# Designing a minibinder for a bacterial DUF4177 domain-containing protein

The target is a bacterial DUF4177 domain-containing protein: MNRSLGYLGYLDPPLREPVQPPIVYVRDELVWAYKQLARNLAKEDAPTEAELNALGADGWELTAIFTDSPFVYFYFKRLADSDGN

The starting binder is: DEEEEYRRFIFKIFVRMDRLFSKYARKIRKSDDDEEVVKNMIREARELRRELYEEAKSEKQKELVDRMTKQAFEENFKRIRRIIRRKRRRRKNQ

Co-folded model of the target and the binder:
């Protein structure tokens, strides 16, 4: 089944890249924290704009959406501390 | 429970794919031989898919590996091509 896994590679805000070029060039220690949000669309609504913006305000960038009906999975990441947390 | 295990497997696939392609995004920025880096990325991506396929414990999990890696490969080729174009434009302007 080719149900879409939408990599929205430039998710809001689209003007900001998740990796800054100068940091990437001088550091080999980028550590990402990841978060998954799952919704059963047969029983509940997709996340609202307010919910997504709250995650964004806490530094979480939406980086992928994966659909496995009736579930939709939302993936977020943000930079962790350089010491690996 | 089985639902939690399934969701954890999906999450594992995503994280391992993202770590791999983020590593190669960094490598391509520093590279003088983009074609060799891309060749190595493809090889490692195929090996990761095989490893995930071997870790799958059901046909349902194997199908997840197929779907998620296919999409991850497709999207990350676009990402890497964009990085290469930006790098080459900057070097041409120097």
């Amino acid at each position: 089944m080719n149900r879409s896994l939408g990599y929205l590679g430039y998710l809001d805000p689209p003007l900001r890249e998740p990796v800054q070029p100068p940091i990437v060039y001088v550091r080999d220690e980028l550590v990402w924290a990841y978060k998954q949000l799952a919704r059963n669309l047969a029983k509940e609504d997709a996340p609202t704009e307010a919910e997504l913006n709250a995650l964004g305000a806490d530094g979480w960038e939406l980086t992928a959406i994966f659909t496995d009906s009736p579930f939709v999975y939302f993936y977020f990441k943000r930079l962790a501390d350089s010491d690996g947390n | 429970d089985e639902e939690e295990e399934y969701r954890r497997f999906i999450f594992k696939i995503f994280v391992r794919m993202d770590r791999l392609f983020s590593k190669y995004a960094r490598k391509i920025r520093k590279s003088d031989d983009d074609e060799e880096v891309v060749k190595n990325m493809i090889r490692e991506a195929r090996e990761l898919r095989r490893e995930l396929y071997e870790e799958a414990k059901s046909e349902k999990q194997k199908e997840l590996v197929d779907r998620m890696t296919k999409q991850a490969f497709e999207e990350n080729f676009k990402r890497i091509r964009r990085i290469i174009r930006r790098k080459r434009r900057r070097r041409k302007n120097q």

Every structure here, and every gain, loss or tie, is a computational prediction rather than a measurement.

## 1. What happens with R29W + A72Y?

The pair scores about level with the parent sequence, the best design so far, and is dropped. Binder positions 29, in helix 1, and 72, in helix 3, make no lasting target contact before or after, so the new rings find no partner. The binder shifts, its R26 gaining a hydrogen bond to the backbone of target D28 while its R67 leaves target F66.

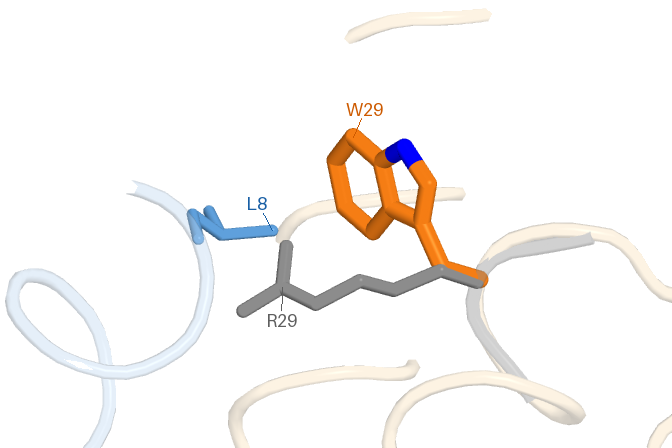
R29W is shown near target L8, with the old side chain gray, the new one orange and the target blue. Throughout, dashed lines are the polar contacts of just the one model drawn; the text counts only contacts that most of the models share.

## 2. How does F14V + A72L compare?

It roughly ties with the parent sequence, which stays. In helix 1, binder F14 lies against target Y34, T63, A64 and Y75; the smaller valine reaches only Y75, and binder L72 just grazes target I65. As the pose shifts, binder D18 gains a hydrogen bond to target T63, while binder R67 loses target F66 and the T67 backbone. Gains may offset losses.

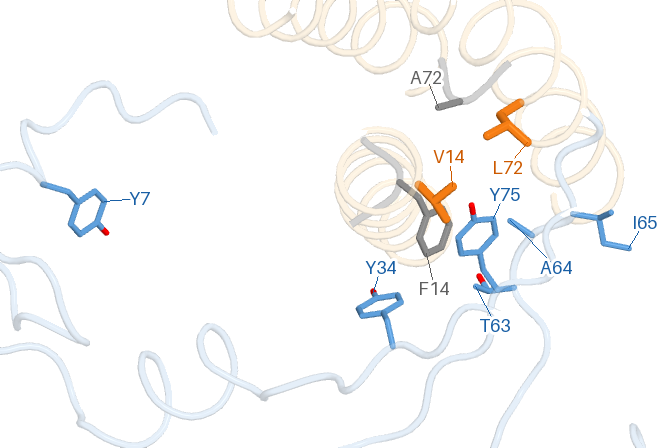
F14V + A72L is shown with target Y7, Y34, T63, A64, I65 and Y75.

## 3. What does I10A do?

This substitution scores far above the parent sequence and is carried forward. The binder's helix 1 isoleucine rests on target Y73, whereas alanine only brushes Q36, Y73 and Y75. Elsewhere, binder E3 reaches target F71 and binder M68 reaches target Y75, although binder R67 loses its backbone hydrogen bond. A small side chain probably lets the helices settle better against the target's strands.

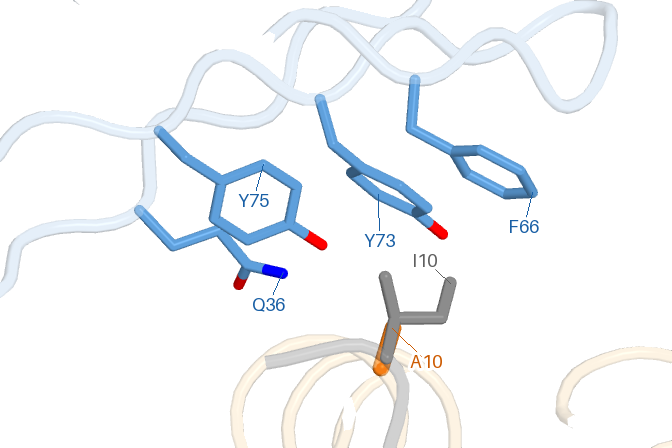
I10A is shown with target Q36, F66, Y73 and Y75.

## 4. Does K23R make a difference?

The variant scores about even with the parent sequence and is not kept. Both side chains are positive, and neither engages the target steadily from this spot in binder helix 1.

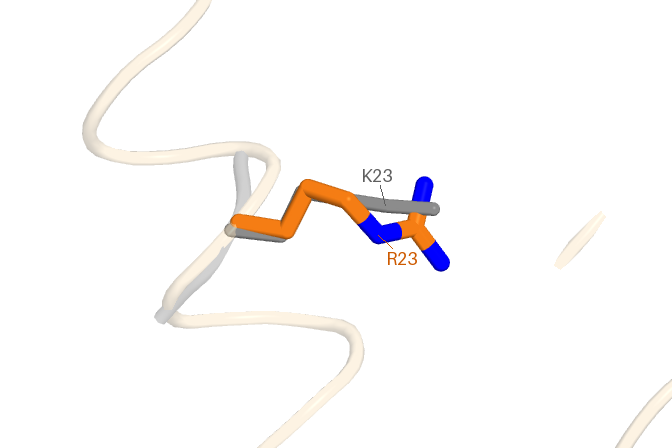
K23R is shown with no target residue close enough to draw.

## 5. Where does R67L + R86E land?

It scores above the parent sequence and replaces it. In helix 3, binder R67 touches target F66 and forms a salt bridge with D68. Leucine gives up the bridge but lies against target R3 and F66. The pose shifts, bringing binder Y6, R7 and A10 to target R3, Q36 and F66 respectively, while binder M68 and Q71 lose target Y75 and I65. Binder position 86 makes no steady contact either way, though this trial alone cannot divide the credit.

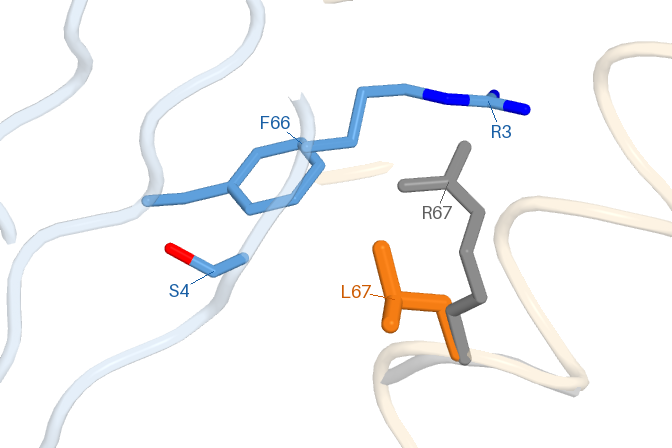
R67L is shown with target R3, S4 and F66.

## 6. What follows from Y6Q?

The design scores far below the parent sequence and is discarded. Binder Y6, early in helix 1, hydrogen-bonds to target R3 and D68 and leans against D68. Glutamine holds neither, and binder A10 and M68 lose target F66 and L5. This particular pose seems to rely on the tyrosine's reach and hydroxyl group.

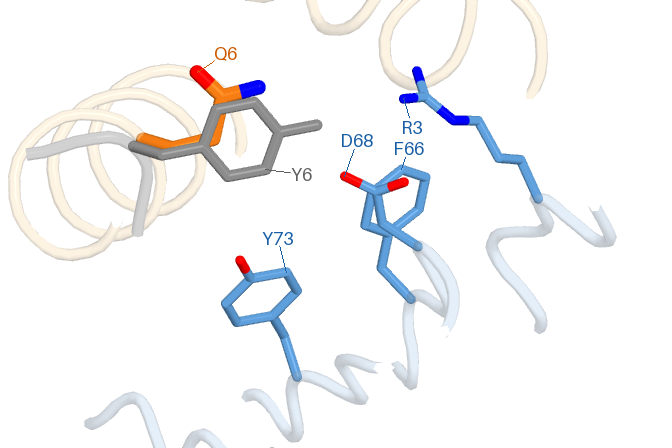
Y6Q is shown with target R3, F66, D68 and Y73.

## 7. How does F11L fare?

Leucine scores far below the parent sequence, so phenylalanine stays. From helix 1, binder F11 spreads across target Y34, K35, Q36 and Y75. Leucine retains only Q36 and Y75, and binder A10 loses target F66. Being hydrophobic is apparently not enough: a broad, flat ring covers more of this surface.

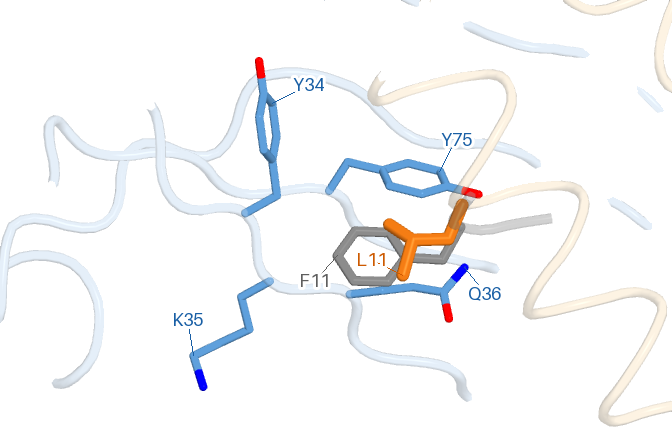
F11L is shown with target Y34, K35, Q36 and Y75.

## 8. What comes of L67R?

This reversal scores below the parent sequence and is set aside. Binder R67 recovers the salt bridge to target D68, but the pose shifts and the contacts that binder Y6, R7 and A10 gained in trial 5 disappear. Since binder E86 is still present, the leucine probably accounts for that earlier improvement. A salt bridge need not outweigh the contacts lost alongside it.

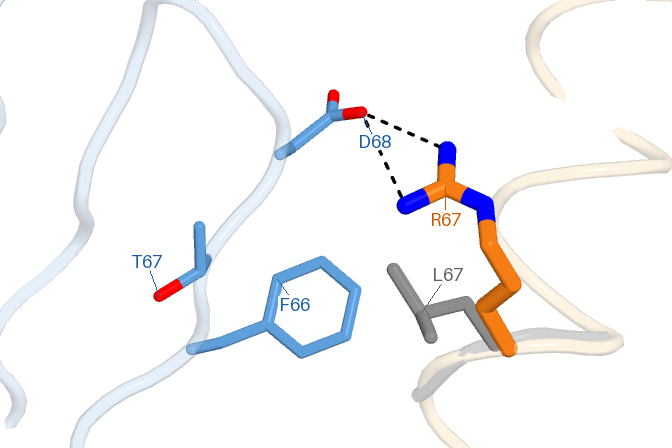
L67R is shown with target F66, T67 and D68.

## 9. What is the effect of F14Y + A72H?

Together they score below the parent sequence, and neither is kept. Binder Y14 adds a hydrogen bond to target T63 but loses phenylalanine's close fit against target Y7 and T63. Binder H72 keeps alanine's contact with target Y7, hydrogen-bonds to it and reaches L5, while binder A10 loses target F66. The new bonds may not repay the cost of burying polar groups, but either substitution could be responsible.

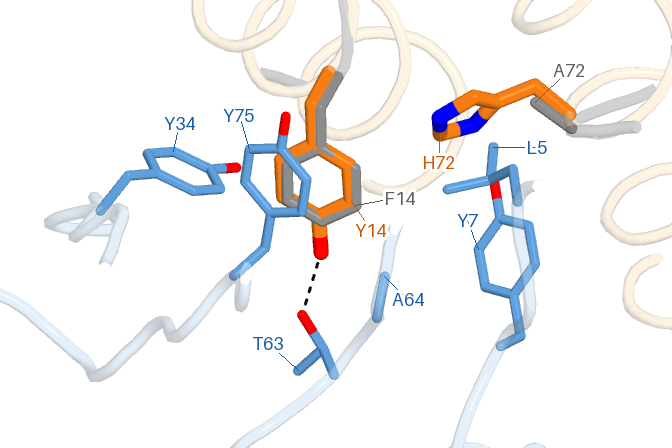
F14Y + A72H is shown with target L5, Y7, Y34, T63, A64 and Y75.

## 10. How does F11Y + D18T turn out?

The pair scores far below the parent sequence and is dropped. The variant cannot be placed reliably on the target, so its contacts are unknown. In the parent sequence, binder D18, in helix 1, hydrogen-bonds to target Y34 and forms a salt bridge with K77. Threonine removes that charge, while tyrosine adds a hydroxyl to the closely fitted ring at binder position 11. Either could be disruptive.

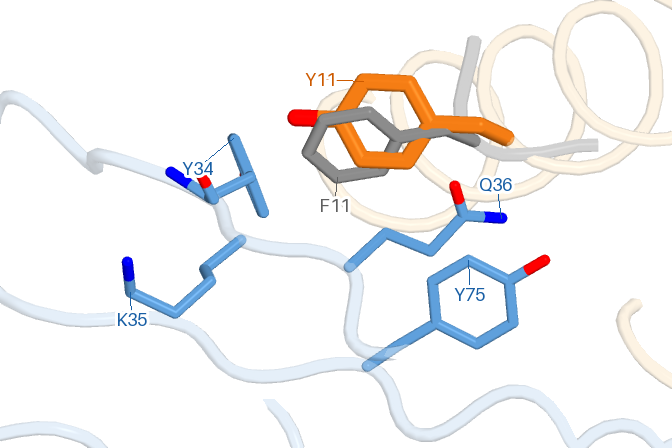
F11Y is shown with target Y34, K35, Q36 and Y75.

## 11. What about Y6N + L67R?

This combination scores above the parent sequence and takes its place. Binder N6 gives up tyrosine's bonds to target R3 and D68, while binder R67 touches target F66, hydrogen-bonds to the T67 backbone and forms a salt bridge with D68. In the shifted pose, binder K60 and L64 also engage target D68, and binder M68 regains target Y75.

L67R alone loses ground in trial 8, so Y6N makes the difference with arginine present. Removing the tyrosine may free target D68 for helix 3, an opening that helps little when binder position 67 is leucine, as with Y6Q.

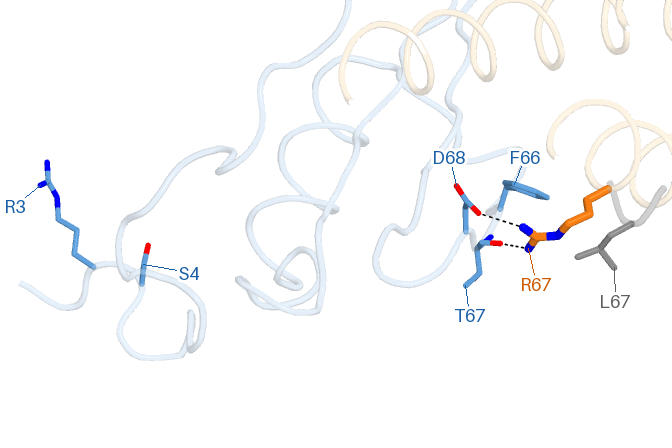
L67R is shown with target R3, S4, F66, T67 and D68.

## 12. Where does F11I + F14R leave the design?

It scores far below the parent sequence, which is retained. No trustworthy binding arrangement emerges. The replaced binder rings cover target Y34, Y75 and their neighbors, with F11 also reaching target Q20 and I23. Isoleucine offers less surface and arginine brings charge to a largely nonpolar patch, but their effects cannot be separated.

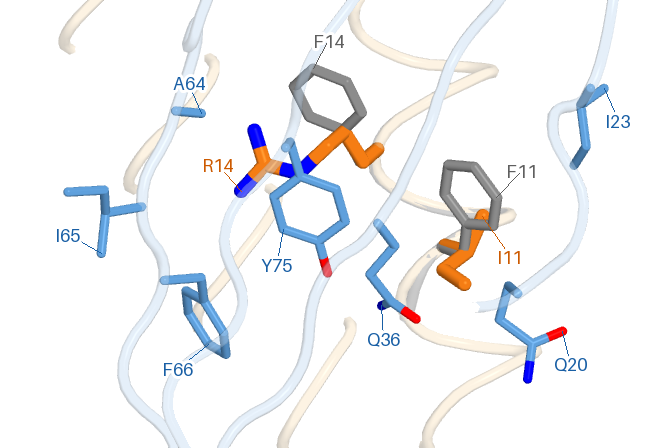
F11I + F14R is laid onto the earlier pose beside target Q20, I23, Q36, A64, I65, F66 and Y75.

## 13. How does R8I + F11L perform?

The variant scores below the parent sequence and is not adopted. Binder R8, in helix 1, only skims target Q20, and isoleucine makes no lasting contact. Binder L11 again holds just target Q36 and Y75, losing Q20, I23, Y34 and K35. Given trial 7, the missing ring is the likelier cause.

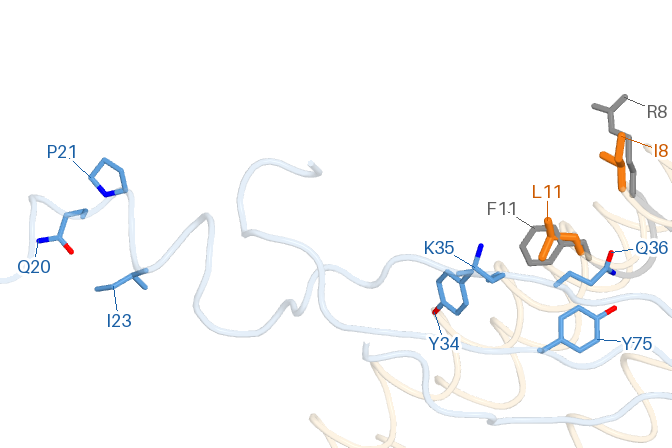
R8I + F11L is shown with target Q20, P21, I23, Y34, K35, Q36 and Y75.

## 14. What does L64E change?

Glutamate scores far below the parent sequence and is rejected. Binder L64, in helix 3, nestles against target F66 and D68. Its replacement loses that fit and puts a negative charge near the negative D68, and the salt bridge from binder R67 disappears. Repulsion and lost hydrophobic contact probably both contribute.

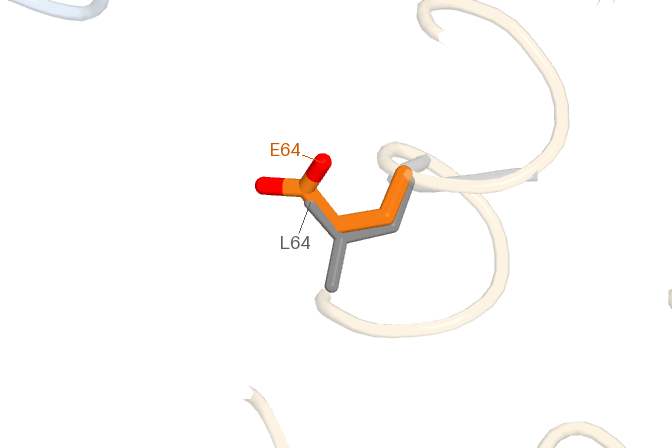
L64E is shown with no target residue close enough to draw.

## 15. What is the result of R7A?

Alanine scores above the parent sequence and is carried forward. Binder R7, in helix 1, lies along target Q36, A38 and Y73. Alanine keeps the Y73 contact and the hydrogen bond from the binder's backbone to Q36, and adds nothing new. The contacts do not explain the gain, though alanine's strong preference for helices might help.

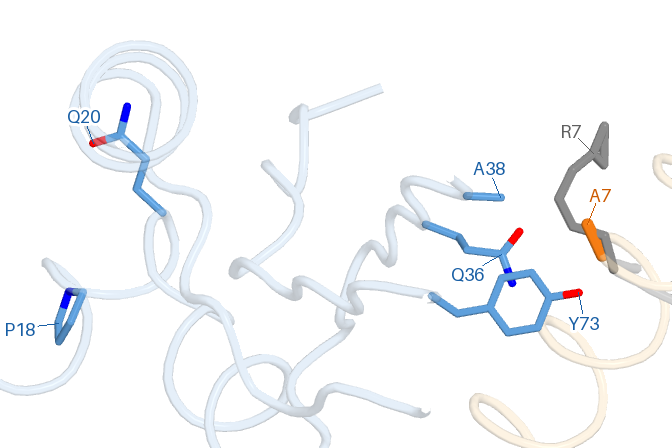
R7A is shown with target P18, Q20, Q36, A38 and Y73.

## 16. What does K23R do in this background?

Again it scores on a par with the parent sequence, and lysine stays. Binder position 23 still has no steady partner on the target with either side chain.

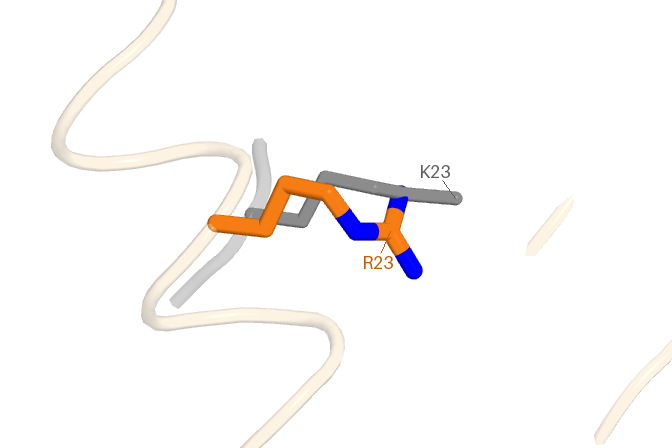
K23R is shown without any target residue in drawing range.

## 17. How does A10R + L64Y measure up?

The two score far below the parent sequence and are discarded. Binder R10 keeps alanine's contact with target Y73, hydrogen-bonds to it and reaches F66. Binder Y64 keeps leucine's contacts and adds a hydrogen bond to target D68. Yet the pose shifts, and binder E3 and A7 lose target F71 and Y73. Extra bulk may pry helix 1 away, which fits trial 3, although neither substitution is tested alone.

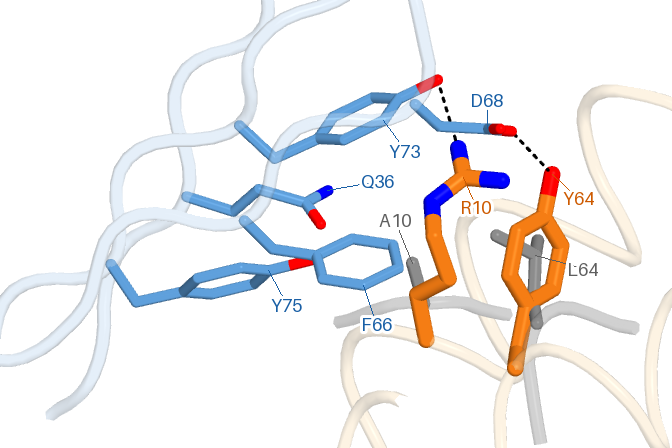
A10R + L64Y is shown with target Q36, F66, D68, Y73 and Y75.

## The final design and what the target favors

The best design comes from trial 15 and carries Y6N + R7A + I10A + R86E: DEEEENARFAFKIFVRMDRLFSKYARKIRKSDDDEEVVKNMIREARELRRELYEEAKSEKQKELVDRMTKQAFEENFKRIRRIIREKRRRRKNQ

It scores far above the starting binder, and its interface is predicted with confidence.

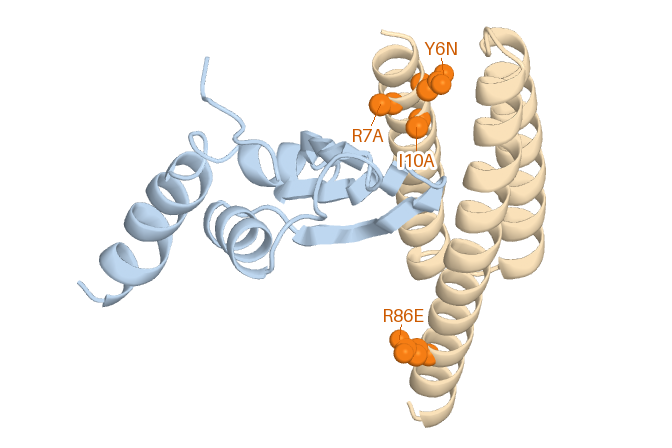
The final complex shows the target in pale blue, the binder in pale orange and the changed side chains as orange spheres.

The predictions favor two helices laid across the target's strands. In helix 1, they favor phenylalanine at binder position 11, covering target Y34, K35, Q36 and Y75, and small alanines at 7 and 10 beside target Y73. Binder F14 extends the nonpolar patch, though a variant with valine there holds level. Binder D18 pairs with target Y34 and K77, and binder E3 with target K43 and F71, but neither is tested alone.

In helix 3, the models favor hydrophobic L64 and M68 against target F66, with positive K60 and R67 beside target D68. Binder positions 6 and 67 are best chosen together: tyrosine works with leucine, and asparagine with arginine does better still.

The predictions argue against losing the ring at binder position 11, placing an acid at 64 and, less certainly, adding bulk at 10 or polar groups at 14. The substitutions tried at binder positions 23 and 29, which make no steady contact, offer little, and extra hydrogen bonds do not guarantee stronger predicted binding.